# Mutations in a minibinder against a Devosiaceae polyketide cyclase

The target was a polyketide cyclase from Devosiaceae.

Target sequence: MLPTLPHHAPDRPRPSLTRSSFLLERDFPAPAAIVFAAWSSPACKARWFSIESQHRCLDFRVGGREFLYGRSSCGRRFTYEAVYREIVPDTRIVFSYDIRIEGRHGSSSLASLEISPRGEACAIRYCEQGIFLDGLDSPRGRFNGATLRLARLDGLFREKIT

Starting binder sequence: MRVTAGLDEDDPDILRVSFEPTEDGSVRAIFEFDAFTEDDDDNPDATFEVVLSAPRDGREYRLRVSATRGGDVSVEQLN

The predicted pose of the binder on its target:
């Protein structure tokens, strides 16, 4: 004899805290100073990091802040807010950032970029680690988003070479 | 592209996926996340898609990675 009562509460968010980290290592066909400028220049960063954003500011200095407003893949509004922790010209950038989804705190992350010269090219080592709250933000989407942005950046350099 | 994956030795809810070049591609990635932190009645796979771009020739690899709680991993190239 089968029970007839519903036992599942559909689609309710549960309180949760999950972790994620990733490391990306790759070459770029551009000198270290050029790759660094792609991060430090607001006009250049907008071409690969946030080209669809309507509201963006970047104060690229230690203690400086960066803000970006946009929509997620499911159409929800999100806010990116970063603070720069360490900057070594042409070499290293360390920053932390928060993602809010519809005003709720979705994740907090620490990120680092290291740039190593390789003649007229360079290699980067990009690391992120973060804490993800209540299922609001996605570690899988964050990793894929990072790889897509770096591929976009690579495409800008290949256009200049050819 | 060689993709390997396994569960963390200290925390079996964490999936670690490594992406390594099989030639002079120079793209390497490691991704760790809490893939199994909630008990689902059907023991669903942890699945994600990622696009990796090889710097040498700009070739894109669109991949679907799936893992089970038993530690079985599959990778499908979508392009």

All structures were predicted, and effects on binding were computed from their interfaces rather than measured.

## P55R

Binder P55, in strand 4, lay against target D27 and made a backbone hydrogen bond to target R158. Replacing it with arginine gave a large predicted loss, and the starting design remained the current lead.

The binder shifted, and R55 rested on target L148 instead. Binder F33 and F48 left target R140, and binder I30 no longer packed against target L23. Some new contacts formed, including one between binder F33 and target P139, but they apparently did not make up for the disturbed packing.

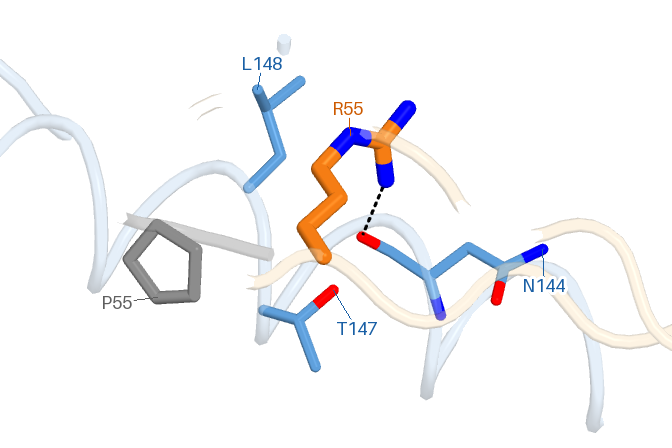
P55R near target N144, T147 and L148, with the earlier binder overlaid on the new pose, the old side chain gray, the new one orange and target residues blue. Each close-up shows one of several predicted models, with close polar atoms joined by dashes; the text goes by what most predictions agree on, which may be fewer bonds.

## F31M and V51K

Binder F31, in strand 3, contacted target F22, P139, R140 and F143. Binder V51, in strand 4, touched target L148 and hydrogen-bonded through its backbone to target N144 and T147. The variant combining F31M and V51K scored below the current lead and was dropped.

M31 reached the same target residues, while K51 kept the hydrogen bonds but lost L148. Elsewhere, binder E49 and S53 gained backbone hydrogen bonds, and binder F48 and P55 lost packing. Flexible methionine may have filled the site less well than an aromatic ring, although either mutation could have been responsible.

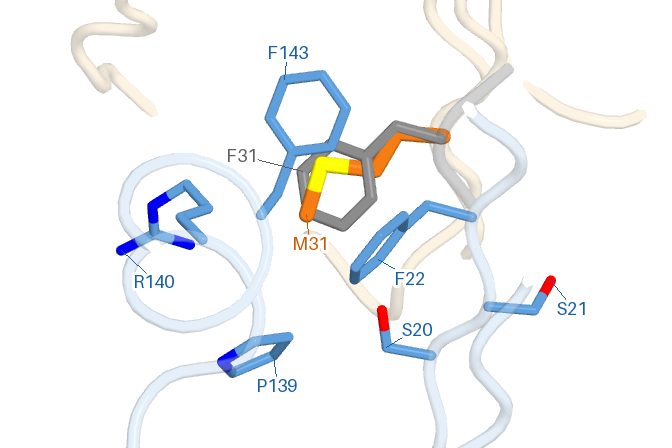
F31M among target S20, S21, F22, P139, R140 and F143.

## D13R and A54V

Binder D13, in a loop, had no persistent contact with the target, and binder A54, in strand 4, only grazed target R158. Together, D13R and A54V produced a predicted gain, and this variant became the current lead.

The binder settled into a shifted pose with V54 against target F143. Binder L52 also reached F143 and binder V50 met target R140, while binder F33 and F48 lost R140. R13 made no lasting contact. Better hydrophobic cover of F143 was a plausible reason for the gain, but neither mutation was tested alone.

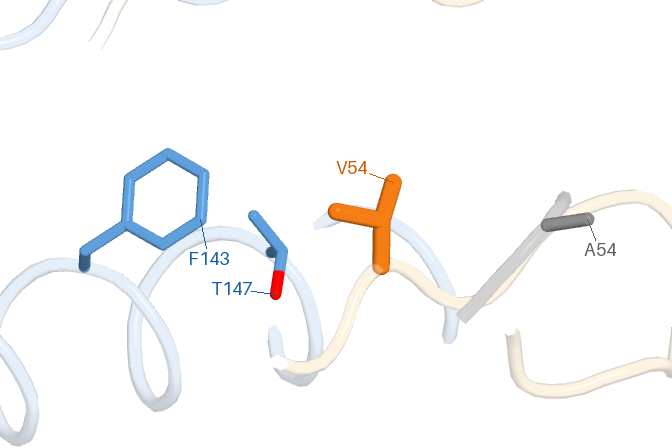
A54V beside target F143 and T147, with the earlier binder overlaid on the new pose.

## R56V

Binder R56, at the end of strand 4, did not consistently touch the target. Predicted binding was stronger with valine there, and R56V was carried forward.

V56 had no stable target contact either, but hydrogen bonds appeared between the backbones of binder S26 and target D27, and between the backbone of binder P55 and target R26. Valine favors β-strands, so it may have helped indirectly by steadying this end of the sheet.

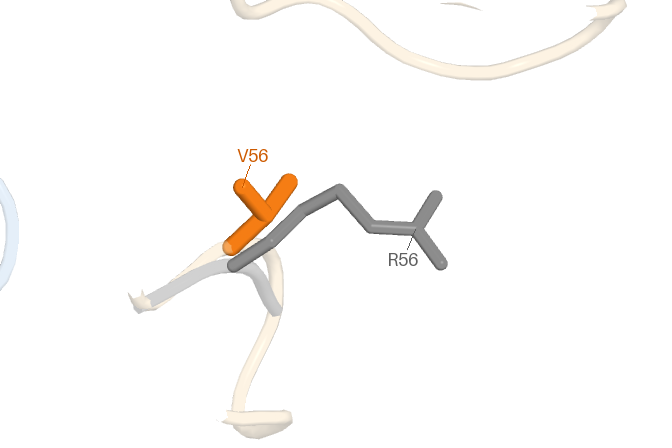
R56V, with no target residue near enough to be drawn.

## F31I

This variant placed isoleucine at binder F31, whose ring still lay against target F22, P139, R140 and F143. The predicted effect was strongly negative, and the mutation was discarded.

The binder could not be placed reliably, so no new contacts could be assigned. Isoleucine is hydrophobic but shorter and β-branched, and it probably could not bridge the target's strand and helix as the flat ring had.

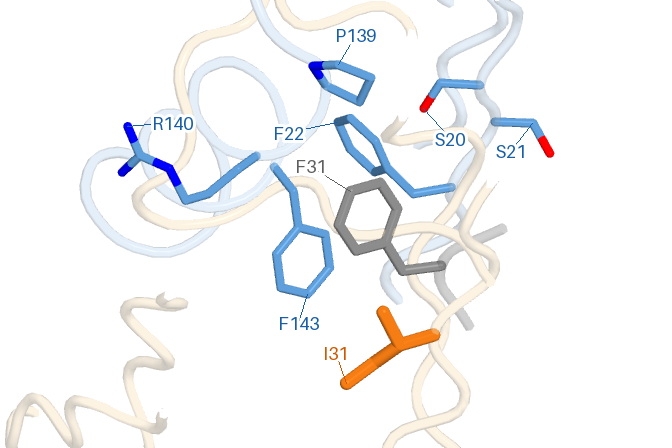
F31I superposed on the earlier design's pose, with target S20, S21, F22, P139, R140 and F143.

## V51H

In the current lead, binder V51 engaged the target only by a backbone hydrogen bond to N144. V51H left predicted binding essentially unchanged, and valine was retained.

H51 made the same bond. A contact that ran through the main chain probably depended little on the side chain attached to it.

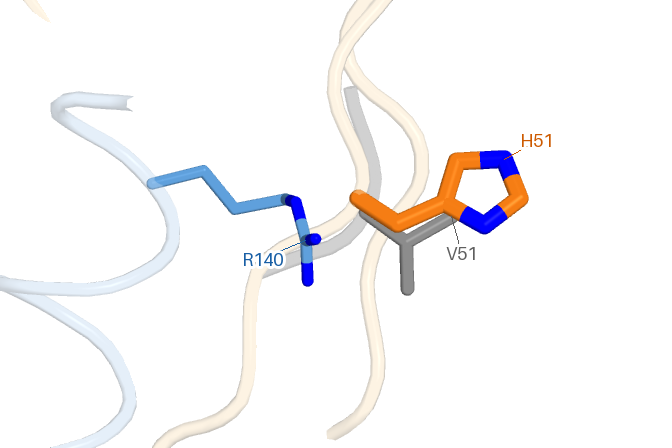
V51H next to target R140.

## F33V and L63Y

Binder F33, in strand 3, rested on target S20 and P139, whereas binder L63, in strand 5, had no regular partner on the target. The variant with F33V and L63Y scored above the current lead and replaced it.

V33 kept both contacts, and Y63 did not engage the target. The salt bridge from binder R28 to target E25 was lost, as were the backbone pairing of binder S26 with target D27 and the contact of binder F31 with target F22. The contacts therefore did not explain the gain, and neither mutation could be credited alone.

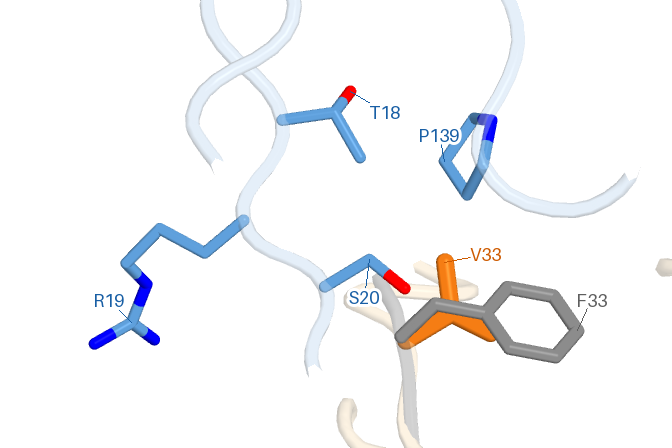
F33V with target T18, R19, S20 and P139.

## D34E and V51T

Binder D34, at the end of strand 3, touched target T18 and held target R19 through packing, hydrogen bonds to its backbone and a salt bridge. Binder V51 still made its backbone bond to target N144. Combining D34E with V51T made predicted binding much weaker, and neither was kept.

No dependable pose emerged. Glutamate preserves the charge but is longer by a methylene group, which may have misplaced the carboxylate relative to R19. The earlier tolerance of V51H pointed toward D34E as the cause, without isolating it.

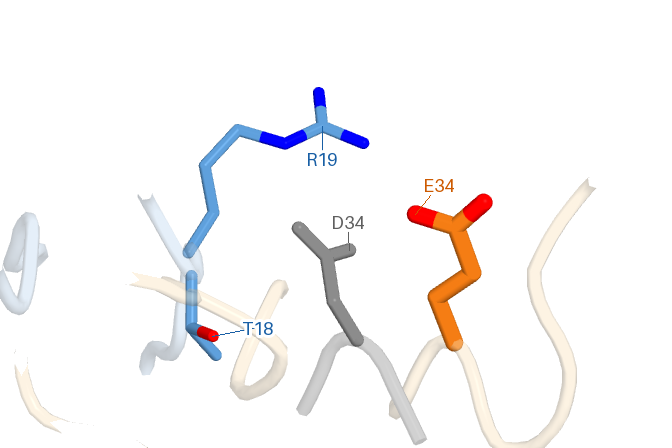
D34E superposed on the earlier design's pose, with target T18 and R19.

## E32D and V51I

Binder E32, in strand 3, hydrogen-bonded through its backbone to target S20 and S21, as binder V51 did to target N144. With E32D and V51I, the variant scored about level with the current lead and was not adopted.

D32 and I51 preserved those bonds, and binder P55 additionally touched target L148. Both mutations were conservative and fell at positions that bound through the main chain, which likely accounted for the tolerance.

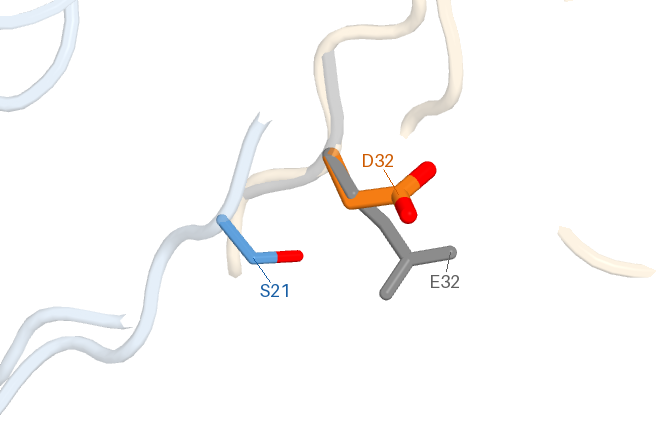
E32D beside target S21.

## D34Q

Binder D34, which contacted target T18 and formed the salt bridge and hydrogen bonds with target R19, was changed to glutamine. A large predicted loss followed, so aspartate stayed.

The binder's position on the target became uncertain. Glutamine is both neutral and longer than aspartate. Together with the variant containing D34E, this suggested that the site needed a short side chain and that negative charge alone might not suffice.

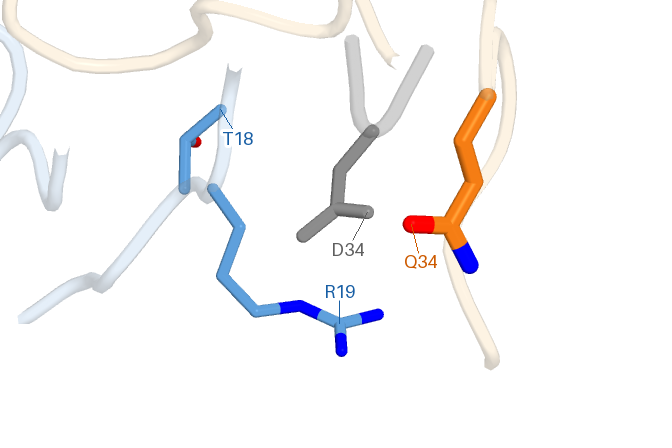
D34Q near target T18 and R19, overlaid on the earlier design's pose.

## S26R

Binder S26, in the loop before strand 3, sat against target D27 and hydrogen-bonded to its backbone. The S26R variant scored far below the current lead and was set aside.

The prediction gave no reliable arrangement of the complex. Although arginine could in principle pair with an aspartate, its bulk may have prevented the close approach that serine allowed.

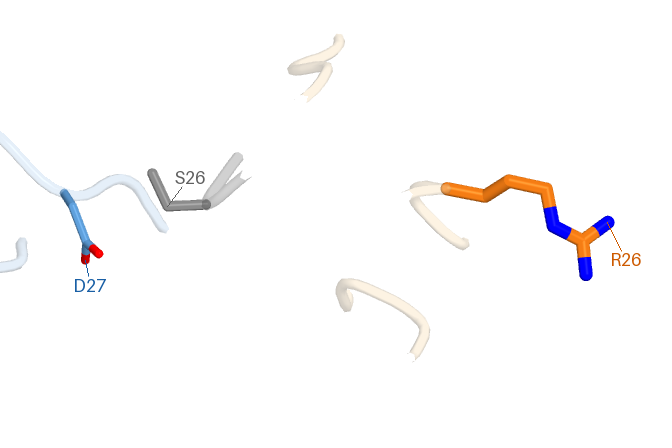
S26R near target D27, overlaid on the earlier design's pose.

## P55K and D57L

Binder P55 now rested on T147 and A151 of the target helix. Binder D57, in the following loop, formed a salt bridge with target R158 but also lay near the like charge of target D154. The predicted effect of P55K with D57L was roughly neutral, and the current lead was unchanged.

K55 contacted target L148 and A151 and made a backbone hydrogen bond to target R26, while L57 lay against R158. Relief of the repulsion and the new contacts may have offset the lost salt bridge. Since lysine was tolerated here, the earlier P55R loss may have reflected the different background or arginine itself, rather than a need for proline.

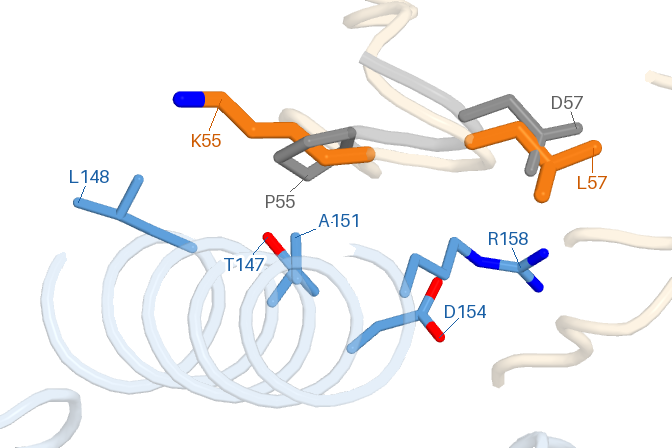
P55K and D57L with target T147, L148, A151, D154 and R158.

## A29M

Binder A29, in strand 3, touched target F143. Methionine at this position made predicted binding far weaker and was not carried forward.

The variant had no well-defined pose. Binder F19, F31, L52 and V54 also surrounded F143, so there was probably little room for more than alanine's methyl group.

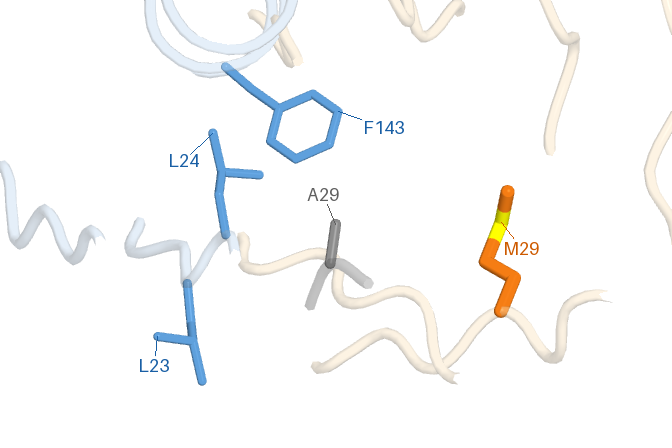
A29M superposed on the earlier design's pose, with target L23, L24 and F143.

## F31N and E32W

Binder F31 contacted target P139, R140 and F143, and its neighbor E32 made backbone hydrogen bonds to target S20 and S21. Introducing F31N and E32W together had a strongly negative predicted effect, and both were rejected.

The binder moved, with N31 pairing with the backbone of target L23 in place of binder I30. W32 lay on target F143, which binder F19 and A29 no longer reached. The strand appeared to have slipped out of register, perhaps because the aromatic side chain had moved along by one position. The separate effects of the mutations were not resolved.

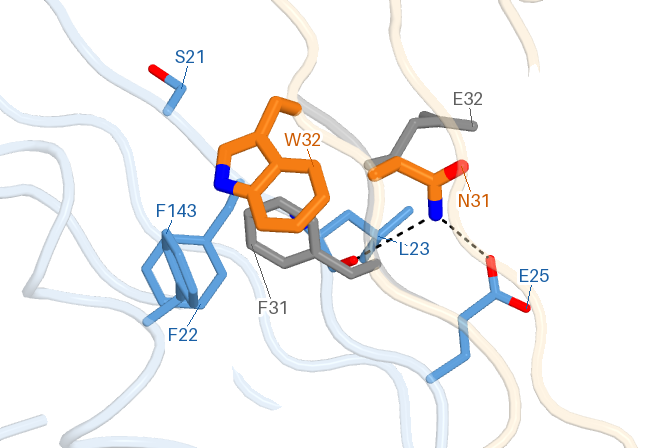
F31N and E32W with target S21, F22, L23, E25 and F143, and the earlier binder overlaid on the new pose.

## A29W

Binder A29, in contact with target F143, was replaced by tryptophan. The result was a large predicted loss, and alanine was retained.

As with A29M, no trustworthy pose was obtained. A flexible chain and a rigid ring had both fared poorly, which pointed to size as the limit at this position.

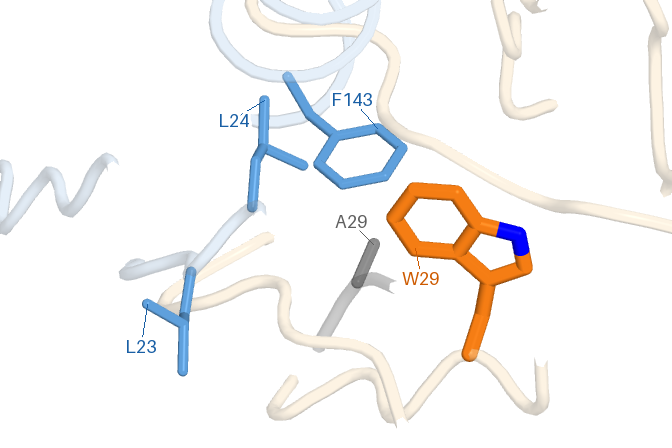
A29W superposed on the earlier design's pose, with target L23, L24 and F143.

## The final design and what the predictions favored

The best design carried D13R, F33V, A54V, R56V and L63Y, and its predicted binding was much stronger than that of the starting design.

Final binder sequence: MRVTAGLDEDDPRILRVSFEPTEDGSVRAIFEVDAFTEDDDDNPDATFEVVLSVPVDGREYRYRVSATRGGDVSVEQLN

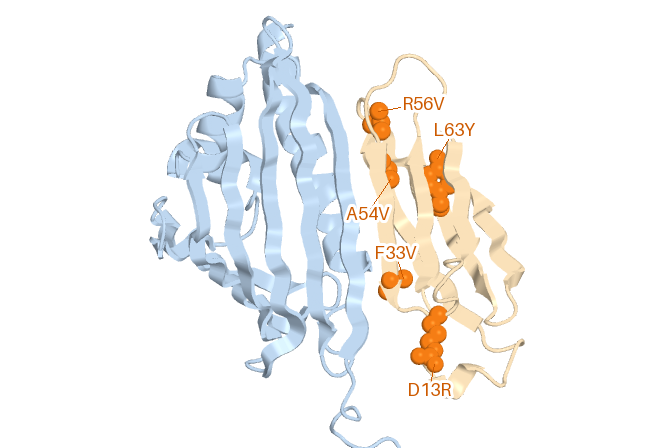
The final complex, with the target pale blue, the binder pale orange and side chains that differ from the start as orange spheres.

The predictions favored a binder that paired strand 3 with the target's strand, through backbone hydrogen bonds from binder R28, I30, E32 and D34 to target E25, L23, S21 and R19, respectively. Short polar side chains were preferred at both ends: aspartate at binder position 34 against target R19, and serine at position 26 against target D27.

Beside this pairing, the predictions favored hydrophobic packing around F143 of the target helix, supplied by binder F19, A29, F31, L52 and V54. Position 31 appeared to need an aromatic ring and position 29 a very small side chain. Valine at binder position 56 helped without a direct contact, and valines at 33 and 54 each belonged to a favorable pair of mutations. Binder positions that bound through the backbone were more permissive, with 51 accepting histidine or isoleucine and 32 accepting aspartate.

The predictions argued against enlarging binder A29, removing the ring of F31, lengthening or neutralizing D34, and placing arginine at position 26 or, at least in the starting design, at position 55.